User: Which surface does this minibinder cover on its target, a DUF952 domain-containing protein from Micromonosporaceae?

Target: MLIYKILLPAEWAEFESAGRFDGSPFDHSSGFIHCSSRAQVGATALRFFAQEPALVVVALDAGLLGAAVRWEDTSDGGSFPHVYSALPRDAVVAVHHVPGASSVDDVLGRG

Starting binder: SLRKRRFKREMRVLFREFRRAIKAGDKERAREVADRIEEAIERARVKTELARAIARTAAMIIVYGGEERTLKLLEKYYRKLMRSV

The two are predicted to dock like this:
């Protein structure tokens, strides 16, 4: 099962260099890393990243993350995958460089 | 300059109103205030990276709820904005 993390390009650079991702500033404030399902990631990108000129969306193997993944309801409705650990590089199964939030579903939709 | 002082005064008022709206659970008012913050930042031609961080953080607080830690993150960005102008 795949879950998805939207990263700023600088965050992906740090993730790749360090071999792990400890979370965005907002993730740290929340106490977990905010991820999305495939059905959620496009809308999430448009909602929070619409003004970004480029994004990196990583696909993660939820099985490798194990019990750290919790599907929890948000106040806006819907169940979202929250990750209560750092994301190890080994859990990343695909890296998508996207030229803006509106392109996320198209880039990811072919595979 | 006079533009900088007006911007700083406007932002101080808007940030306070956003925090108040979030604490009151008034998501509609919080969204109205967040839109005003974004408009003011655009008019002032503030550094776009910081502008985007503020807009994104405010939007996330509205959607996920305003825990004190997330409000403090937004306040940190606000203070960085005030120093940069």
């Amino acid at each position: 099962m795949l879950i998805y993390k939207i990263l700023l390009p600088a965050e992906w650079a740090e993730f790749e260099s360090a071999g792990r991702f400890d979370g965005s500033p907002f993730d740290h404030s929340s106490g977990f890393i905010h991820c999305s399902s495939r059905a959620q990631v496009g809308a999430t990108a448009l909602r929070f990243f619409a003004q970004e000129p480029a994004l990196v969306v990583v696909a993660l193997d939820a099985g490798l993350l194990g019990a750290a993944v919790r599907w929890e309801d948000t106040s806006d409705g819907g169940s979202f995958p929250h990750v209560y650990s750092a994301l190890p590089r080994d859990a990343v199964v695909a890296v998508h460089h996207v030229p803006g939030a509106s392109s996320v579903d198209d880039v990811l939709g072919r595979g | 300059s006079l533009r900088k002082r007006r911007f700083k005064r406007e932002m101080r008022v808007l940030f306070r109103e956003f925090r108040r709206a979030i604490k009151a659970g008034d998501k509609e008012r919080a969204r109205e205030v967040a839109d005003r913050i974004e408009e003011a930042i655009e008019r002032a031609r503030v550094k776009t990276e910081l502008a985007r961080a503020i807009a994104r953080t405010a939007a996330m607080i509205i959607v996920y709820g305003g825990e004190e830690r997330t409000l403090k993150l937004l306040e940190k960005y606000y203070r960085k904005l005030m120093r940069s102008v």

Reply: It covers a patch built around the target's Phe26, Phe48 and Phe49, bordered by polar residues such as Ser29, Glu52 and Ser75. The 85-residue binder meets it mainly with helices 3 and 4. All structures and outcomes here come from a structure prediction model, so real binding may differ.

User: In binder helix 3, Tyr64 touches the target's Phe26, His34, Phe48 and Thr74. What does tyrosine 64 to valine do?

Reply: By the model, this variant is less likely to bind than the incumbent, meaning the best design so far. Valine keeps only Phe26 and His34, and binder Arg56 loses target Leu8. The short, branched side chain probably fills this space poorly.

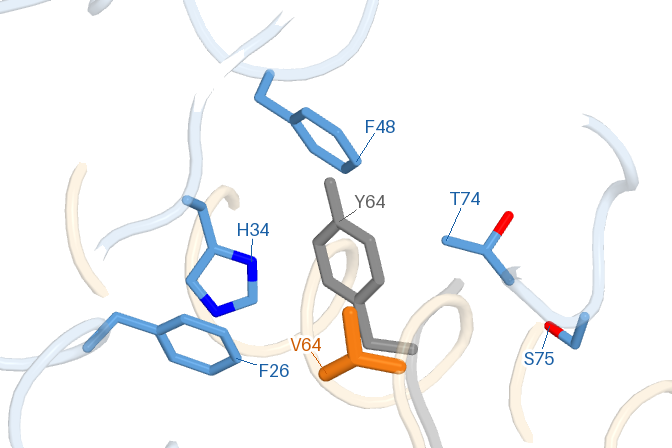
Tyrosine 64 to valine, with the old side chain gray, the new one orange, and target residues including Phe26, His34 and Phe48 blue. Only one of the repeated predictions is pictured each time, with dashes for its possible hydrogen bonds; the text goes by what most predictions agree on, which may be fewer bonds.

User: Leu73, in binder helix 4, rests against target Pro25 and Phe26. What about leucine 73 to isoleucine?

Reply: Predicted binding becomes less likely. Isoleucine retains Pro25 but loses Phe26, perhaps because branching nearer the backbone changes its reach.

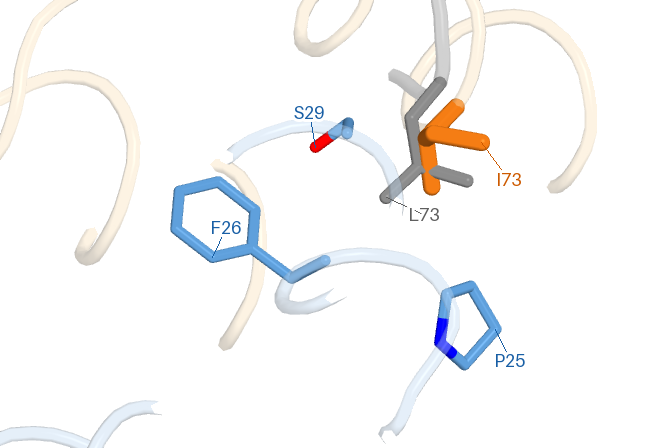
Leucine 73 to isoleucine, beside target Pro25 and Phe26.

User: Suppose we combine lysine 27 to serine, arginine 52 to threonine and tyrosine 64 to isoleucine. Binder Lys27 hydrogen-bonds to target Ser75, Arg52 touches target Gln51 and forms a salt bridge with Glu52, and Tyr64 sits on the aromatic patch.

Reply: The model finds this far less likely to bind and cannot place the binder reliably. Shortening all three side chains could remove both polar and nonpolar contacts, but their shares cannot be separated.

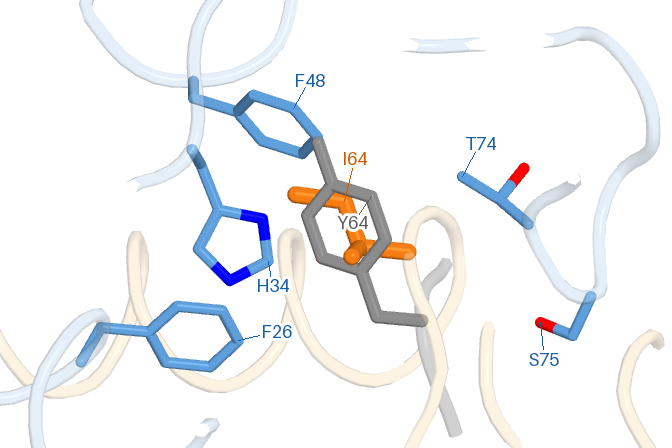
Tyrosine 64 to isoleucine, near target Phe26, His34 and Phe48.

User: And lysine 27 to threonine, tyrosine 64 to threonine and threonine 70 to leucine? The first two have the partners just described, while Thr70, in helix 4, meets target Phe26 and Ser29.

Reply: Binding is far less likely by the model. No dependable arrangement emerges, so contacts cannot show which swap is responsible.

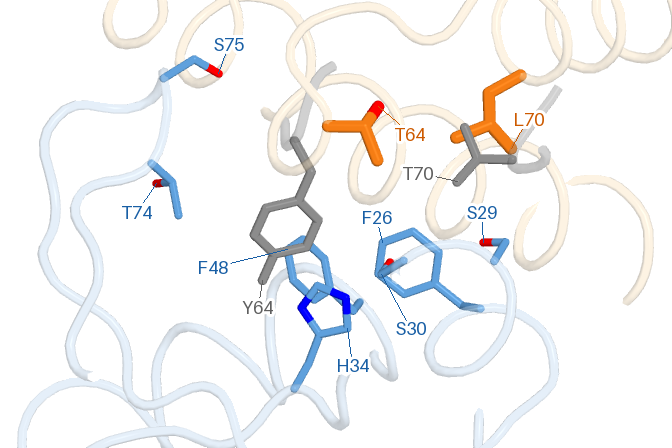
Tyrosine 64 to threonine and threonine 70 to leucine, near target Phe26, Ser29 and Phe48.

User: Glu38, in binder helix 2, only grazes target Gln51. How does glutamate 38 to isoleucine fare?

Reply: It is predicted to be less likely to bind. Isoleucine makes no lasting target contact, and the interface offers no clear explanation.

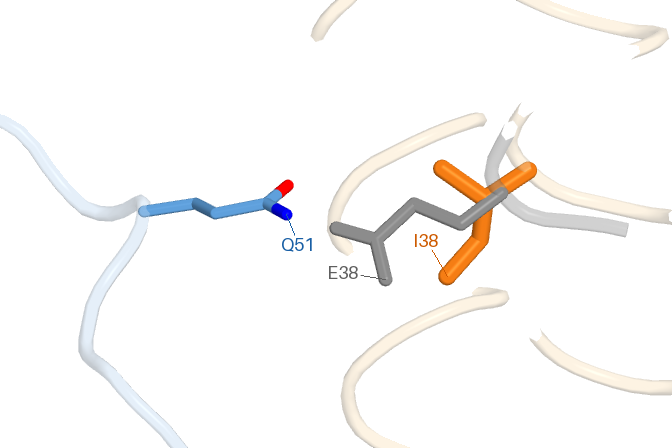
Glutamate 38 to isoleucine, near target Gln51.

User: What of arginine 56 to lysine, alanine 59 to glutamine and leucine 73 to glutamine? In helix 3, Arg56 lies along target Leu8, Phe48 and Phe49 and pairs with Glu52, while Ala59 touches target Phe48. Binder Leu73 covers target Pro25 and Phe26.

Reply: Together they make modelled binding far less likely, leaving the binder's placement uncertain. Lysine keeps the charge but lacks arginine's flat tip, and the glutamines bring polar groups to nonpolar contacts. Any of these might contribute.

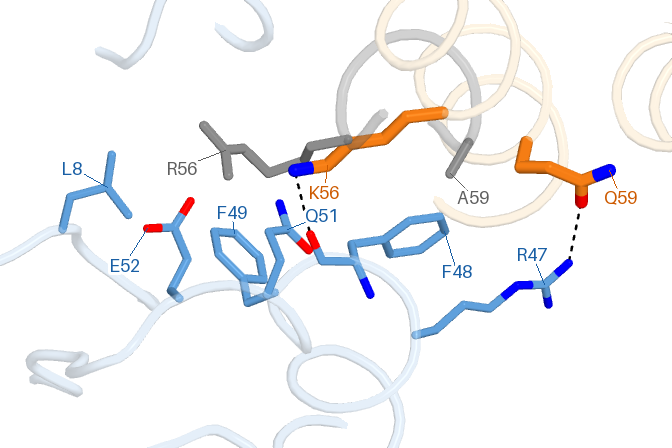
Arginine 56 to lysine and alanine 59 to glutamine, near target Phe48, Phe49 and Glu52.

User: What if the only swap is arginine 56 to phenylalanine, at that same site between the target's nonpolar residues and Glu52?

Reply: The variant is far less likely to bind, by the model, and has no trustworthy docked structure. Arginine probably suits the site because its long stem lies against nonpolar groups while its charged tip reaches Glu52. A rigid, neutral ring cannot do both.

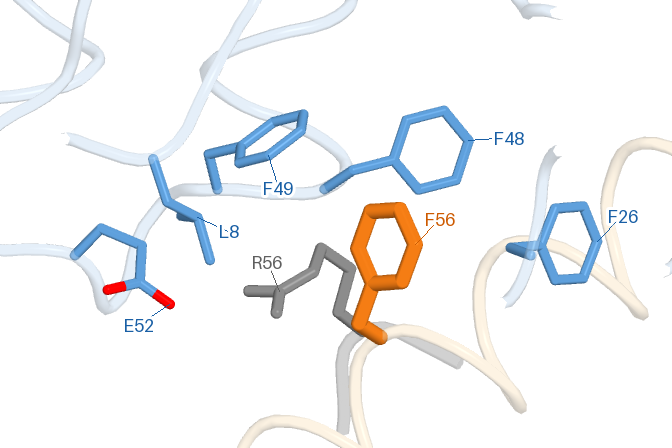
Arginine 56 to phenylalanine, among target Leu8, Phe48, Phe49 and Glu52.

User: Binder Ala59 touches target Phe48. What happens with alanine 59 to leucine?

Reply: The model makes binding less likely. Leucine still meets Phe48, but binder Arg56 loses target Leu8, and binder Arg31 comes near the similarly charged target Arg47. The extra bulk may shift how the binder sits.

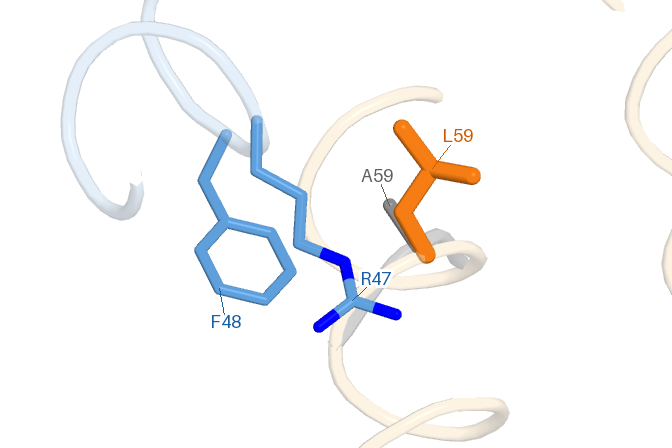
Alanine 59 to leucine, beside target Arg47 and Phe48.

User: Consider methionine 60 to leucine, tyrosine 64 to leucine and arginine 69 to serine. Met60, in helix 3, touches target Phe26, Phe48 and Phe49, sharing the first two with Tyr64. Arg69, in helix 4, touches target Ser29 and hydrogen-bonds to its backbone.

Reply: Predicted binding is about as likely as before, so the starting design remains the incumbent. Leu60 keeps Phe26 and Phe48, Leu64 keeps only Phe26, and Ser69 preserves both interactions with Ser29. Binder Lys27 loses its bond to target Ser75. In this combination at least, position 64 can do without a ring.

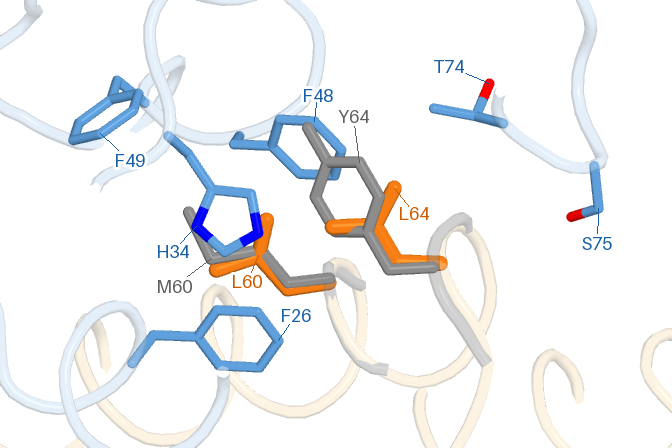
Tyrosine 64 to leucine and methionine 60 to leucine, near target Phe26, Phe48 and Phe49.

User: Arg20, in binder helix 1, has no regular partner on the target. What about arginine 20 to lysine?

Reply: The modelled chance of binding is essentially unchanged, and the swap is not kept. Lysine carries the same charge and also stays out of the interface.

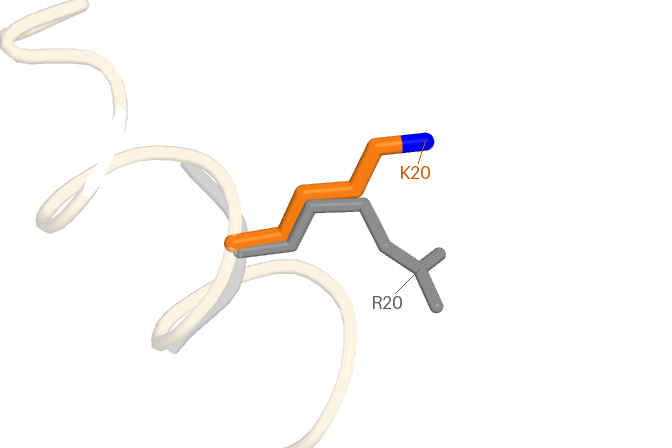
Arginine 20 to lysine, with no target residue near enough to draw.

User: Val63, in binder helix 3, touches target Arg47 and Phe48 and has a backbone hydrogen bond with Ser75. What does valine 63 to tyrosine do?

Reply: This variant is more likely to bind, by the model, and becomes the incumbent. Tyrosine keeps those contacts and adds a hydrogen bond to target Asp76. Its ring probably preserves the packing while extending to a polar partner beyond valine's reach.

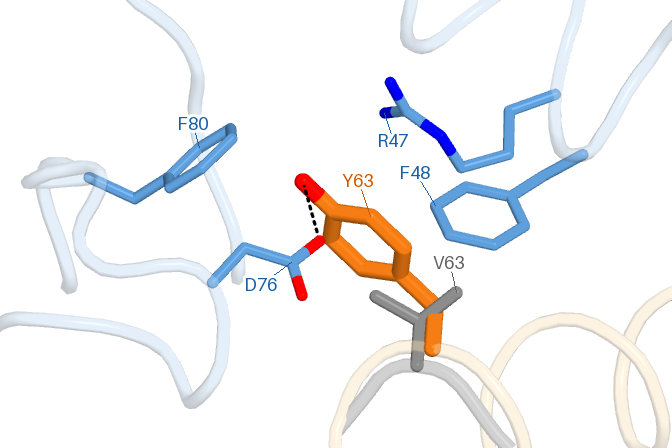
Valine 63 to tyrosine, near target Arg47, Phe48 and Asp76.

User: On that incumbent, how about leucine 50 to alanine, threonine 70 to serine and lysine 76 to alanine? Of these, only Thr70 consistently touches the target, at Phe26 and Ser29.

Reply: The model sees binding as about equally likely, so none is carried forward. Ser70 holds Phe26 but lets go of Ser29, and neither alanine engages the target. The trimmed atoms seem to matter little overall.

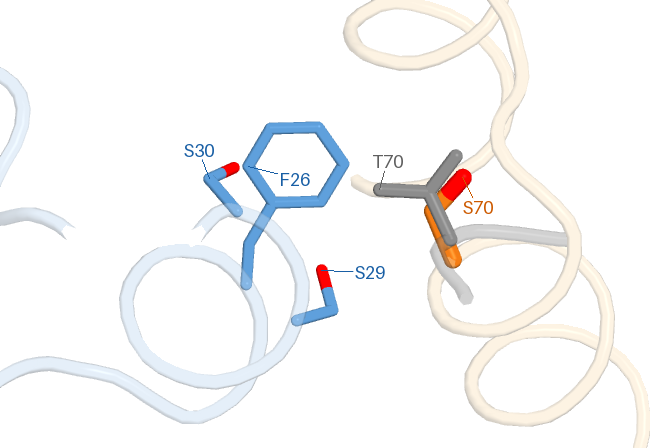
Threonine 70 to serine, beside target Phe26 and Ser29.

User: Take isoleucine 61 to phenylalanine, tyrosine 63 to histidine and arginine 69 to tyrosine. Ile61 brushes target Phe26, Tyr63 has the contacts just described, and Arg69 now bonds to the backbone of target Ser29 and Ser30.

Reply: Binding becomes far less likely in the prediction, with no reliable placement. Crowding at 61, shorter reach at 63 or lost hydrogen bonds at 69 are all possible causes.

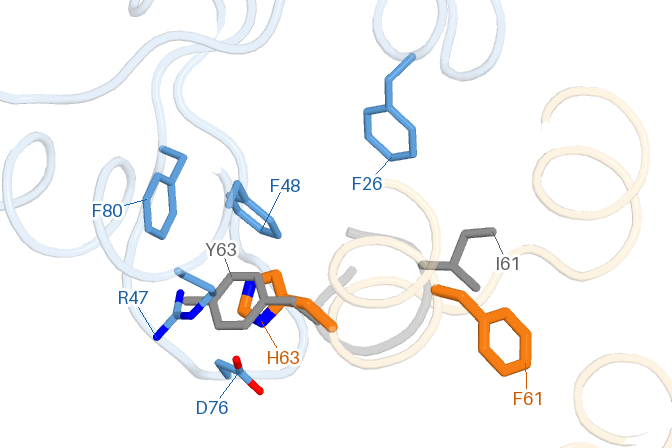
Tyrosine 63 to histidine and isoleucine 61 to phenylalanine, near target Phe26, Phe48 and Asp76.

User: What about glutamate 67 to asparagine, threonine 70 to serine and tyrosine 78 to alanine? Thr70 meets target Phe26 and Ser29, whereas Glu67, in a loop, and Tyr78, in helix 4, have no stable target contacts.

Reply: The model rates this more likely to bind, and all three swaps join Tyr63 in the new incumbent. Asn67 hydrogen-bonds to the backbone of Ser29, Ser70 touches Phe26, and Ala78 stays clear. Asparagine can donate a hydrogen bond where glutamate normally cannot, which may help, but no variant isolates that swap.

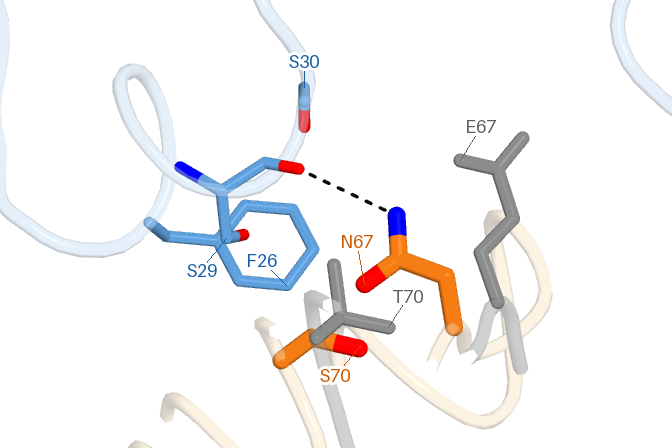
Threonine 70 to serine and glutamate 67 to asparagine, near target Phe26, Ser29 and Ser30.

User: Ala55, in binder helix 3, just reaches target Gln51. How does alanine 55 to isoleucine compare?

Reply: It is about as likely to bind, by the model, and the incumbent stays. Isoleucine settles against Gln51, which also gains a hydrogen bond from binder Glu38. Extra contacts at this polar edge apparently add little.

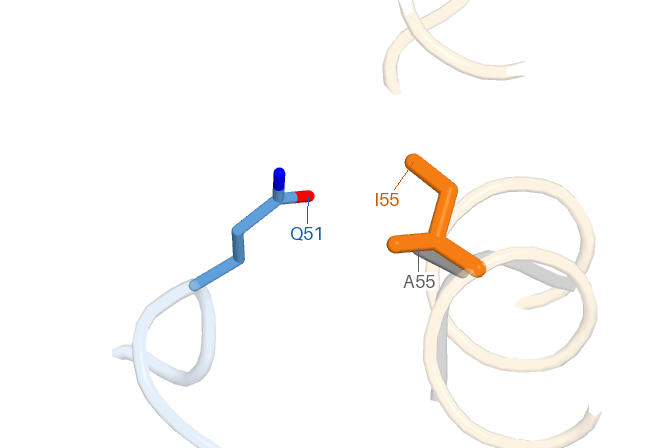
Alanine 55 to isoleucine, beside target Gln51.

User: And glutamate 38 to aspartate, arginine 56 to methionine and tyrosine 64 to methionine? Glu38 skims target Gln51, Arg56 spans target Leu8, Phe48, Phe49 and Glu52, and Tyr64 now touches target Phe26, His34 and Phe48.

Reply: This combination is predicted to be far less likely to bind. Asp38 and Met64 keep their partners. Met56 touches Phe49 and Glu52 but loses Leu8, Phe48 and the salt bridge. That points toward position 56, consistent with the phenylalanine swap there, though the other swaps may contribute.

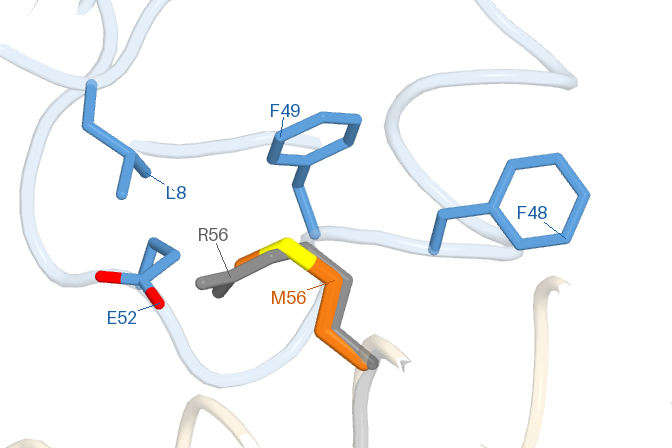
Arginine 56 to methionine, among target Leu8, Phe48, Phe49 and Glu52.

User: Binder Met60 lies against target Phe26, Phe48 and Phe49. What follows from methionine 60 to glutamine?

Reply: The predicted likelihood of binding holds about level, so methionine stays. Glutamine keeps Phe26 and Phe48, as leucine does, suggesting that filling this space matters more than being strictly nonpolar.

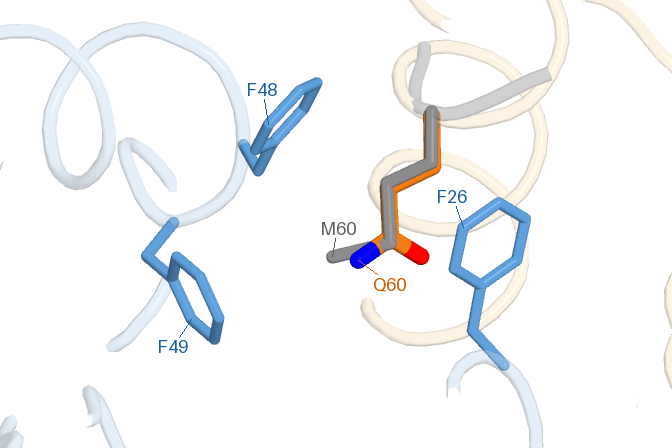
Methionine 60 to glutamine, beside target Phe26, Phe48 and Phe49.

User: In the incumbent, Arg69 simply rests on target Ser29. What about arginine 69 to asparagine?

Reply: By the model, binding is neither clearly more nor less likely, and arginine stays. Asparagine also touches Ser29, so this contact seems not to need a long, charged side chain.

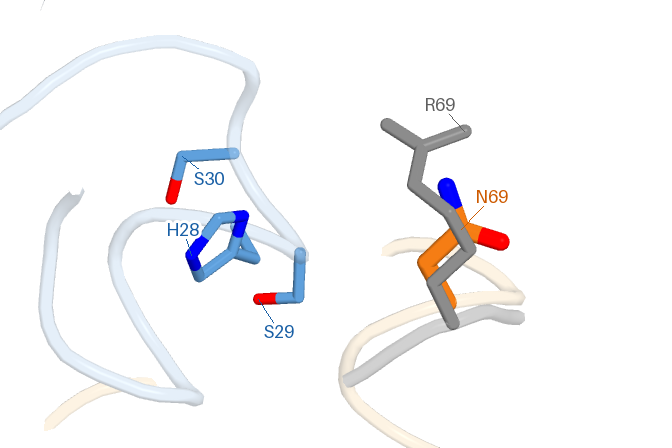
Arginine 69 to asparagine, near target His28, Ser29 and Ser30.

User: Which design comes out best overall?

Reply: The one carrying valine 63 to tyrosine, glutamate 67 to asparagine, threonine 70 to serine and tyrosine 78 to alanine. By the model, it is far more likely to bind than the start, and its interface is predicted with confidence.

Final binder: SLRKRRFKREMRVLFREFRRAIKAGDKERAREVADRIEEAIERARVKTELARAIARTAAMIIYYGGNERSLKLLEKYARKLMRSV

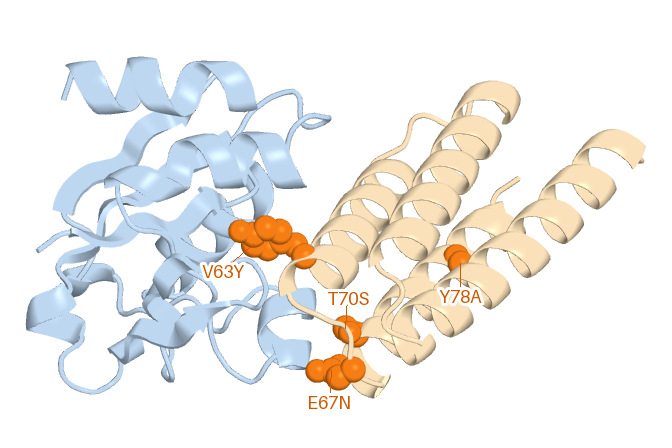
The final complex, with the target pale blue, the binder pale orange and the side chains that differ from the start as orange spheres.

User: So what does this target want from a binder?

Reply: The predictions favor a helix laid across the target's Phe26, Phe48 and Phe49, with polar partners around the rim. At binder position 56 they favor arginine, which combines packing with a salt bridge to target Glu52, a partner it shares with binder Arg52. At 63 they favor tyrosine, which reaches target Arg47, Phe48 and Asp76, although in the final design it meets Asp76 through packing rather than a hydrogen bond.

Elsewhere on the binder, they favor a small alanine at 59, a medium-length side chain at 60, leucine at 73, and tyrosine at 64, where leucine is tolerated in one combination. Asn67 and Ser70, facing target Ser29 and Phe26, are favored as a set with Ala78, while position 69 accepts smaller polar residues.

The predictions argue against replacing Arg56, adding bulk at 59, putting side chains that branch near the backbone at 64 or 73, and trading Glu38 for isoleucine.